Tuning a nanobody against an Imm33 domain protein

Our starting design is a nanobody that sets all three CDR loops against an Imm33 domain-containing immunity protein from Burkholderiales. Every structure and outcome here is a model's prediction, and experiments might say otherwise.

Target sequence: MTSLTCVATEVITTRQKPVGYAYRTAPATPTDSGWRFLSGSESEKYMNQPTHYITCVLADFALEHPDVVPLLDHPAGSAFERADASEAFEAVPLE

Starting nanobody: EVQLVESGGGVVQPGGSLRLSCVASRIRVYGNLVAWYRQTPGNQRDWLATINFRGKKTYADSVKGRFTVSRDNAKNTVYLQMNSLRPEDTALYYCRDVILDYWGQGTLVTVSS

Folding the sequences together gives this model.
């Protein structure tokens, strides 16, 4: 079984911030799920640094962040946002 | 494999305009973070503009008001519209997928004084 990957910002993986924005793009490789996860608090300057993006195994990421699990069956082109970890995710346009 | 190919460079007079294109293959430009950079000999690549996964556009102060980044998802292409060009804009221009850290090979822009 091939493990799918996702990409999350370093503030989520290392500083353990909750996910506040999630979107799914087309897979870049056969193992890429297309999922991308951000805290929602990253500055534009932070986001412009490639070293701030961490590739994770999607299943492992979902165990650490179970609140994203309901999102994962949505297709490429989907995006979701919430104001903080106590809120439900709401669908938003992906542009 | 993932490729980004820049085009649209050339020679233009000061005050002129050019539109650069960055065509992606094996990835989609929608929902990604694509940035434009430029480089002159002996210097590091300078960031110019980014269009992020939400479509938000940000610019370096040196080009704000003159350059516009945009995305056409149907053509899988990111553009850099460059207006009011100056001789100091002469450089090799690159696009980059920031999240995956892939670079194009560059397209040369020369603004003759």
């Amino acid at each position: 079984m091939t493990s799918l990957t996702c990409v999350a910002t370093e503030v989520i993986t290392t500083r353990q911030k909750p996910v506040g924005y999630a979107y799914r793009t087309a897979p870049a490789t056969p193992t890429d799920s297309g999922w991308r996860f951000l805290s929602g608090s990253e500055s534009e300057k932070y986001m412009n640094q490639p070293t701030h993006y961490i590739t994770c195994v999607l299943a492992d990421f979902a165990l650490e962040h179970p609140d994203v699990v309901p999102l994962l069956d949505h297709p490429a082109g989907s995006a979701f946002e919430r104001a903080d970890a106590s809120e439900a995710f709401e669908a938003v346009p992906l542009e | 494999e993932v490729q980004l190919v820049e085009s649209g460079g050339g020679v233009v007079q000061p005050g002129g305009s050019l539109r650069l294109s960055c065509v992606a293959s094996r990835i989609r430009v929608y929902g990604n973070l694509v940035a434009w950079y430029r480089q002159t000999p002996g210097n590091q690549r300078d960031w110019l503009a980014t269009i992020n996964f939400r479509g938000k556009k940000t610019y370096a102060d040196s080009v704000k008001g003159r350059f516009t980044v945009s995305r056409d998802n149907a053509k899988n292409t990111v553009y850099l519209q460059m207006n009011s060009l100056r001789p100091e804009d002469t450089a090799l221009y690159y696009c980059r997928d920031v999240i995956l850290d892939y670079w194009g090979q560059g397209t040369l822009v020369t603004v003759s004084s």

Numbering runs sequentially along each chain, without an antibody scheme. The binder's CDR1 meets target Tyr23, Ala28, Met47 and Leu94. CDR2 reaches from target Tyr21, Tyr23 and Leu38 on the strands to helical Glu44, Met47 and Asn48, while CDR3 lies against Val7, Asn48, Pro50 and Tyr53. Each round mutates the binder and compares the variant with the parent, our best design up to that point.

1. Binder Gly55, in CDR2, only grazes target Glu95. If we make Gly55→Glu, do we lose affinity? Result: Yes, predicted affinity falls. The glutamate also just grazes Glu95, and binder Ile99 loses target Val7. Repulsion between the acids, or the loss of glycine's flexibility, may be responsible.

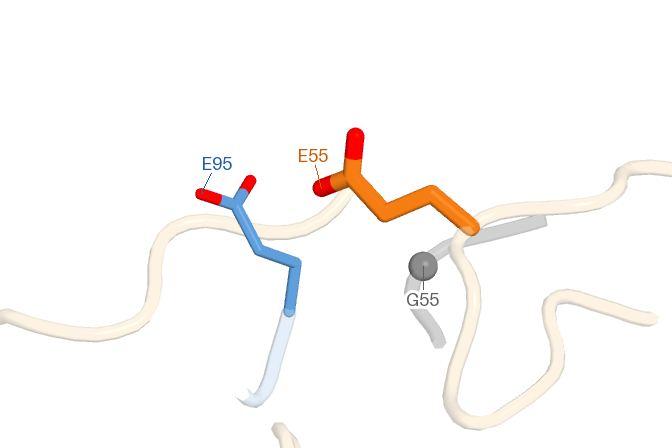
Gly55→Glu beside target Glu95, with the old side chain gray, the new one orange and target residues blue, as in all the close-ups. Dashes in these pictures mark polar contacts in a single prediction; the discussion ignores those that don't recur across predictions.

2. Binder Asn32, in CDR1, brushes target Tyr23. What's the verdict on Asn32→Ser? Result: Favourable: modelled binding improves, and this becomes the parent. Serine has no lasting target contact, but binder Leu100 now meets target Ala28. Any benefit is probably indirect, perhaps from how the loops settle.

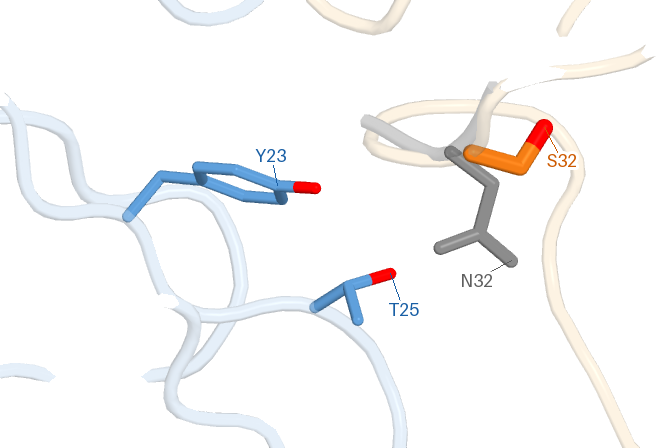
Asn32→Ser with target Tyr23 and Thr25.

3. In CDR2, binder Thr50 nestles against target Asn48 and hydrogen-bonds to it, while Lys56 lies along target Glu44. Is binding enhanced by the Thr50→Gln, Lys56→Tyr variant? Result: No, it is predicted to be greatly diminished. The model cannot place the binder reliably. Glutamine may be too long, and tyrosine removes a positive charge beside an acid, but we cannot separate the effects.

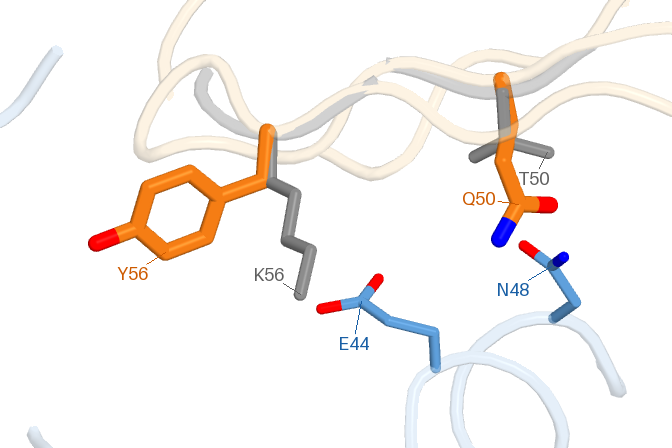
Thr50→Gln and Lys56→Tyr, laid onto the parent's pose, with target Glu44 and Asn48.

4. Binder Phe53, in CDR2, sits among target Tyr21, Tyr23, Leu38 and Met47, and Val98, in CDR3, rests against target Asn48 and Pro50. Should Phe53→Lys with Val98→Tyr be avoided? Result: Yes, computed binding drops steeply. No trustworthy arrangement emerges. A charge in a hydrophobic patch and a large ring in valine's space could each be costly.

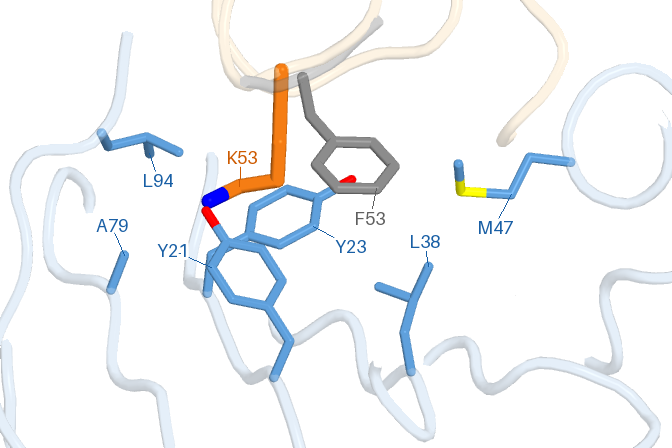
Phe53→Lys, laid onto the parent's pose, with target Tyr21, Tyr23, Leu38 and Met47.

5. The backbone of binder Gly31, in CDR1, hydrogen-bonds to target Tyr23. Arg54, in CDR2, leans on target Tyr21 and forms a salt bridge with Glu81. Could Gly31→Ala with Arg54→His give a tighter hold? Result: No, a far looser hold is predicted. The binder's placement becomes uncertain. Alanine restricts the backbone, and histidine lacks arginine's reach and dependable charge, so either could be at fault.

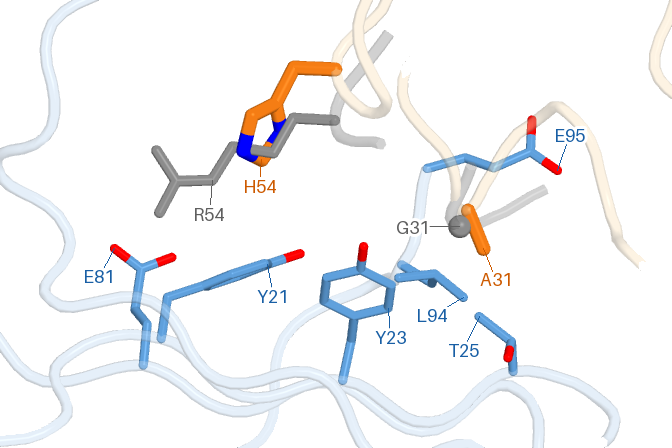
Gly31→Ala and Arg54→His with target Tyr21, Tyr23 and Glu81.

6. The parent still has Arg54 against target Tyr21 and Glu81. If we make Arg54→Trp alone, do we lose affinity? Result: Yes, expected affinity falls sharply. The model finds no convincing way to dock it. A rigid, neutral ring seems a poor substitute for a flexible cation near the target's acids.

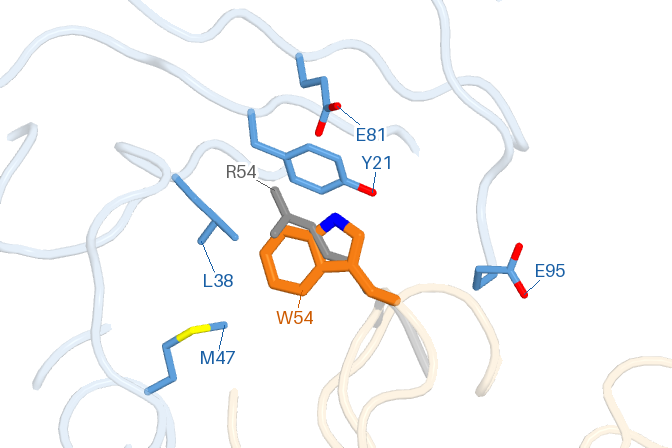
Arg54→Trp with target Tyr21, Glu81 and Glu95.

7. Binder Leu33, in CDR1, presses against target Met47. What's the verdict on Leu33→Val? Result: Neutral. Predicted binding is about unchanged, and we keep the parent. Valine only skims target Met47, Asn48 and Tyr53, and binder Leu100 loses target Ala28. The position apparently tolerates a smaller hydrophobic residue.

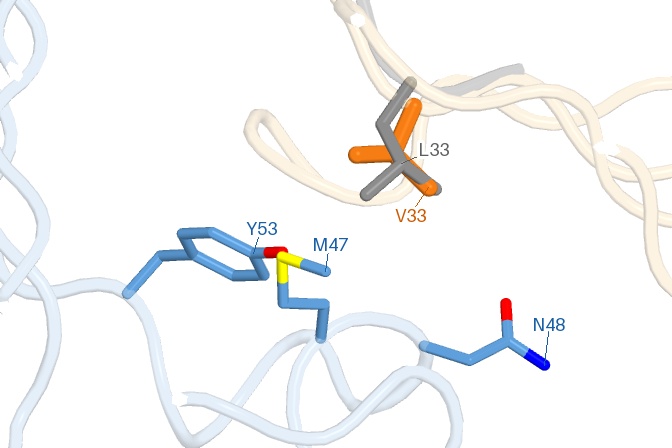
Leu33→Val with target Met47, Asn48 and Tyr53.

8. Leu33 therefore remains against target Met47, and binder Asn52, in CDR2, hydrogen-bonds to target Glu44. Is binding enhanced by the Leu33→Ile, Asn52→Asp variant? Result: Yes, enhanced in the model, and both mutations enter the parent. Isoleucine keeps the Met47 contact, while aspartate puts a like charge near Glu44, normally a drawback. However, binder Arg54 moves its salt bridge from Glu81 to Glu44, and Phe53 gains a backbone-to-backbone hydrogen bond with target Glu95. That rearrangement may compensate, though neither mutation can be credited alone.

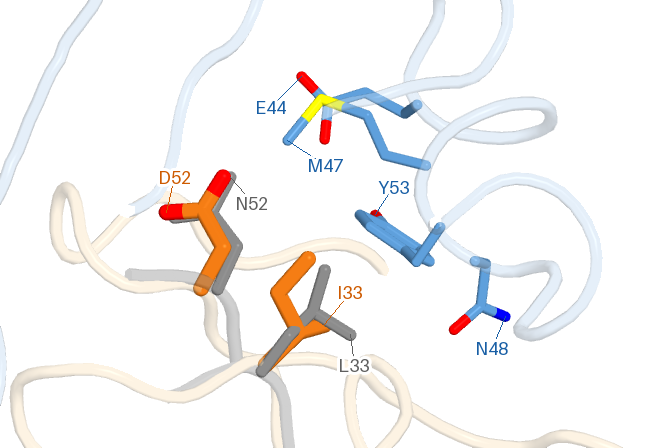
Leu33→Ile and Asn52→Asp with target Glu44 and Met47.

9. Binder Ile27, in CDR1, touches target Ala28, and Ile99, in CDR3, lies against target Tyr53. Should Ile27→Phe with Ile99→Tyr be avoided? Result: Yes, predicted binding drops a long way. Phe27 finds no stable partner, although Tyr99 reaches target Val7, Arg36 and Tyr53, and binder Ile33 also meets Tyr53. Losing Ala28 may matter, but the contacts do not explain so large a fall.

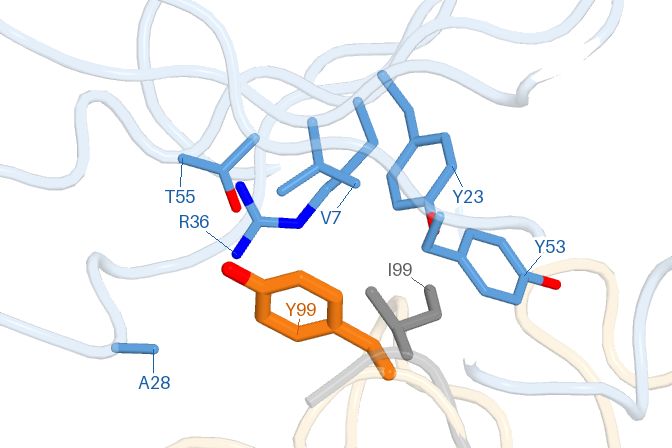
Ile99→Tyr with target Val7, Arg36 and Tyr53.

10. Binder Phe53 contacts target Tyr21, Tyr23, Leu38 and Met47, with its backbone bonded to Glu95. Could Phe53→Leu give a tighter hold? Result: No, the modelled hold is much looser. The binder has no dependable position. Since leucine is also hydrophobic, the ring's size and flat shape probably matter.

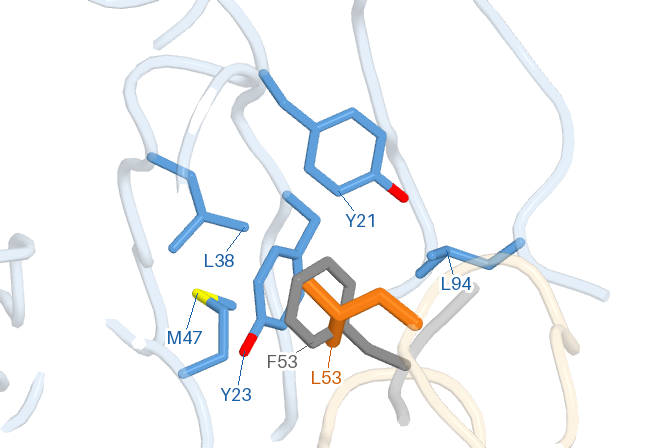
Phe53→Leu with target Tyr21, Tyr23, Leu38 and Met47.

11. The parent retains Phe53 in that patch and Ile27 against target Ala28. If we make Ile27→Leu with Phe53→Leu, do we lose affinity? Result: Yes, computed affinity falls heavily. Leu53 keeps only target Tyr23, and Leu27 has no consistent contact, although binder Val2 picks up Ala28. Binder Arg28 and Tyr30 lose target Ala26 and Thr25 respectively, and Thr50 loses its bond to Asn48. Given round 10, the missing ring could suffice to explain this.

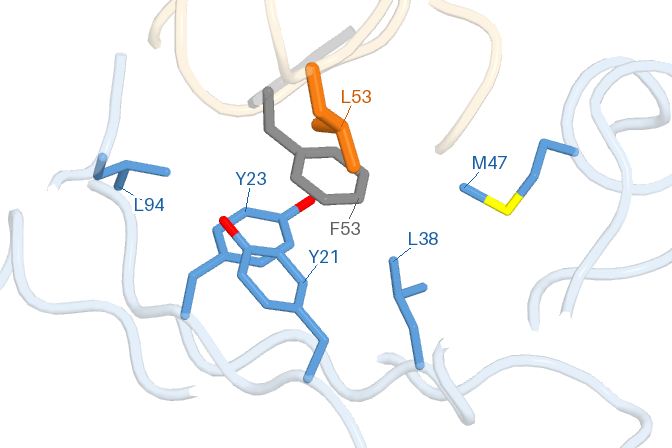
Phe53→Leu in the double mutant, with target Tyr21, Tyr23, Leu38 and Met47.

12. Binder Tyr30, in CDR1, rests against target Thr25 and Leu94, and Phe53 occupies its usual patch. What's the verdict on Tyr30→Phe with Phe53→Ile? Result: Unfavourable, with much weaker predicted binding. Phe30 meets target Leu94 and Glu95, while Ile53 retains only Tyr23. The Thr50 bond to Asn48 disappears, and Arg54 switches back from Glu44 to Glu81. The underfilled patch is the likelier cause, though Tyr30→Phe is not tested alone.

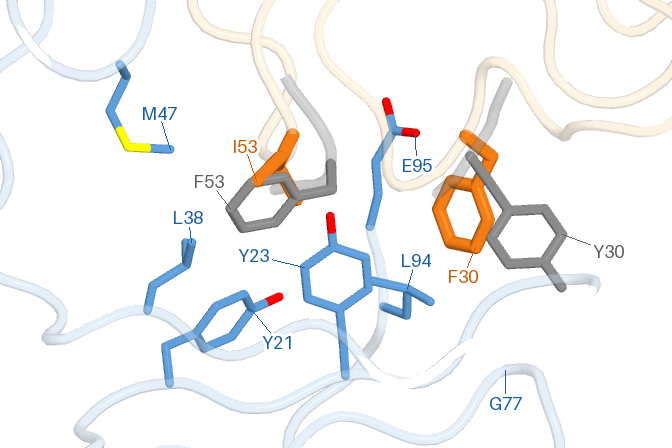
Tyr30→Phe and Phe53→Ile with target Tyr21, Tyr23, Leu38, Met47, Leu94 and Glu95.

13. Binder Thr50 hydrogen-bonds to target Asn48. Is binding enhanced by the Thr50→Ser variant? Result: Yes, predicted binding is enhanced, giving us a new parent. Serine keeps that bond, while binder Arg28 loses target Ala26 and Arg54 loses its bridge to Glu44. The contacts don't account for the gain; perhaps the hydroxyl fits more easily without threonine's methyl group.

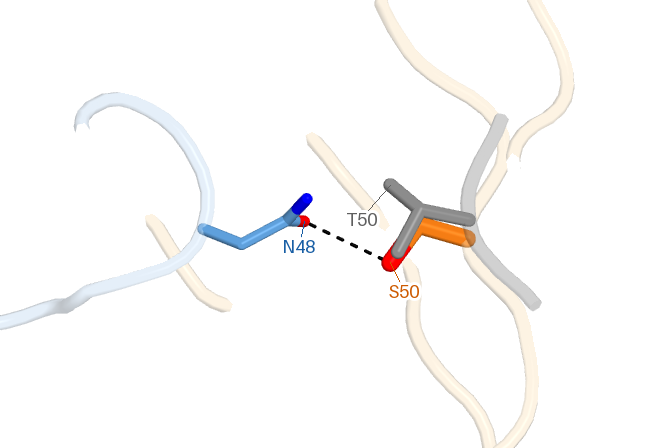
Thr50→Ser with target Asn48.

14. Binder Gly31 bonds to target Tyr23 through its backbone. Should Gly31→Asp be avoided? Result: Yes, modelled binding drops. Aspartate keeps the bond and touches target Thr25, and binder Thr58 gains a hydrogen bond to Asn48. But binder Tyr30 leaves target Leu94, Asp101 leaves Pro50, and framework Asn73 loses its bond to the Glu95 backbone. A side chain here may nudge the binder out of position.

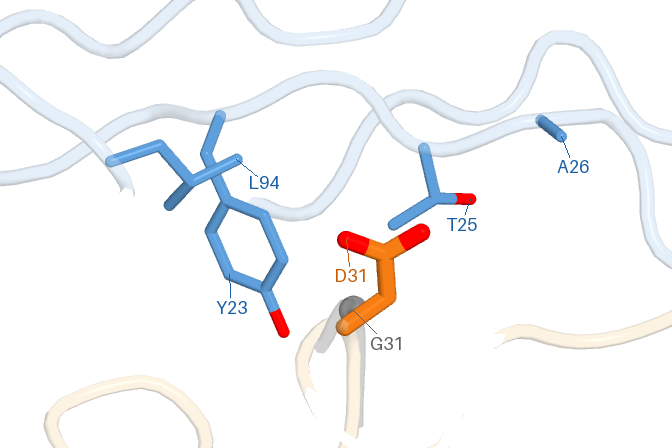
Gly31→Asp with target Tyr23, Thr25 and Leu94.

15. Binder Ile27 still touches target Ala28, and Phe53 still meets Tyr21, Tyr23, Leu38 and Met47. Could Ile27→Trp with Phe53→Val give a tighter hold? Result: No, we expect a far looser hold. Trp27 just brushes target Ala26, and Val53 reaches only Tyr23. Binder Arg54 regains Glu81 and Leu100 regains Ala28, apparently too little to offset the lost packing.

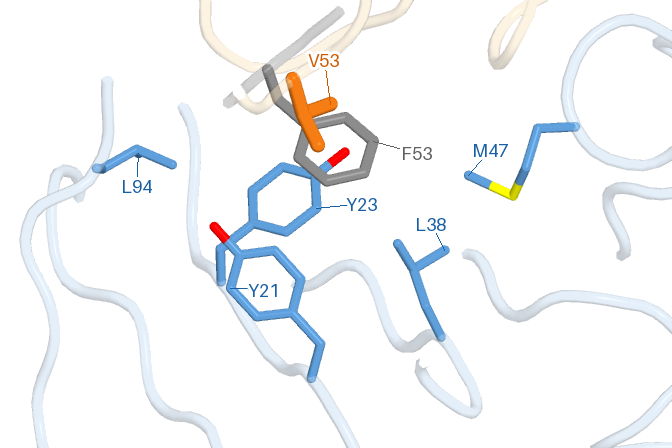
Phe53→Val with target Tyr21, Tyr23, Leu38 and Met47.

16. Binder Arg54 now makes only glancing contact with target Tyr21 and Glu95. If we make Arg54→Ile, do we lose affinity? Result: Yes, predicted affinity plunges. The model cannot settle on a placement. Such light contacts don't explain this, but arginine may supply general attraction to an acidic surface, which tryptophan and isoleucine both lack.

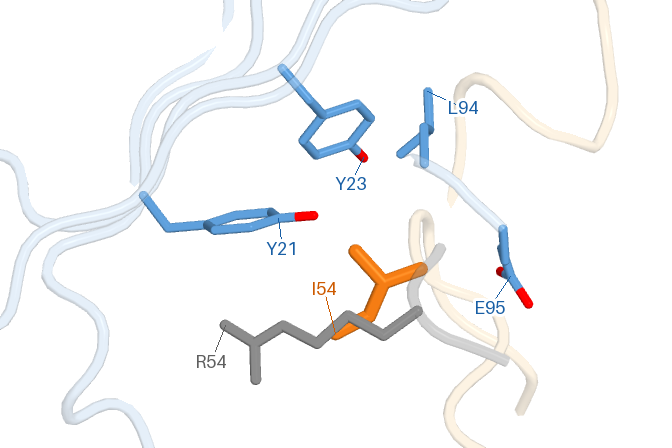
Arg54→Ile with target Tyr21 and Glu95.

17. Binder Ile27 sits against Ala28 in a target loop. What's the verdict on Ile27→Trp alone? Result: Unfavourable, with weaker computed binding. Tryptophan keeps Ala28, binder Leu100 joins it there, and Arg54 bridges to target Glu44, so the contacts give no clear reason. The fall is milder than in round 15, suggesting that Phe53→Val added to the loss there.

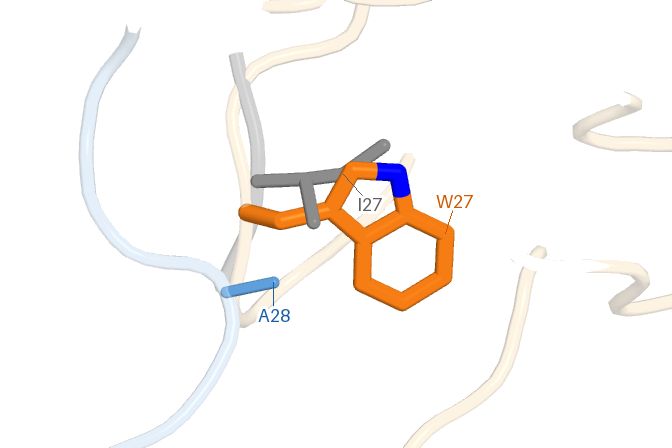
Ile27→Trp with target Ala28.

The best design overall comes from round 13 and carries Asn32→Ser, Leu33→Ile, Thr50→Ser and Asn52→Asp. It is predicted to bind far better than the start, with a confidently modelled interface.

Final nanobody: EVQLVESGGGVVQPGGSLRLSCVASRIRVYGSIVAWYRQTPGNQRDWLASIDFRGKKTYADSVKGRFTVSRDNAKNTVYLQMNSLRPEDTALYYCRDVILDYWGQGTLVTVSS

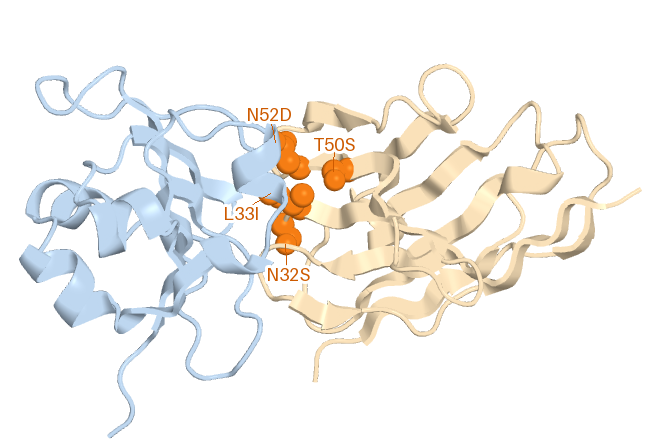
The whole final complex, with the target pale blue, the binder pale orange and side chains that differ from the start as orange spheres.

So what does this target want? The predictions favour phenylalanine at binder position 53, spanning target Tyr21, Tyr23, Leu38 and Met47, and arginine at 54, even without a fixed salt bridge. They favour a small hydroxyl at 50 for target Asn48, a branched hydrophobic residue at 33 for Met47, isoleucine at 27 for Ala28, glycine at 31 and 55, and serine at 32. Asp52 is supported only together with Ile33.

The favoured design also keeps binder Tyr30 against target Thr25 and Leu94, Lys56 paired with Glu44, and framework Arg71 and Asn73 bonded to the Glu95 backbone. Its CDR3 covers target Asn48, Pro50 and Tyr53, with compact Val98 and Ile99 at the centre. The predictions argue against aliphatic replacements at 53, hydrophobic ones at 54 and acids at 31 or 55. They also discourage bulky rings at 27 and, less certainly because those were tried only in pairs, at 56, 98 and 99.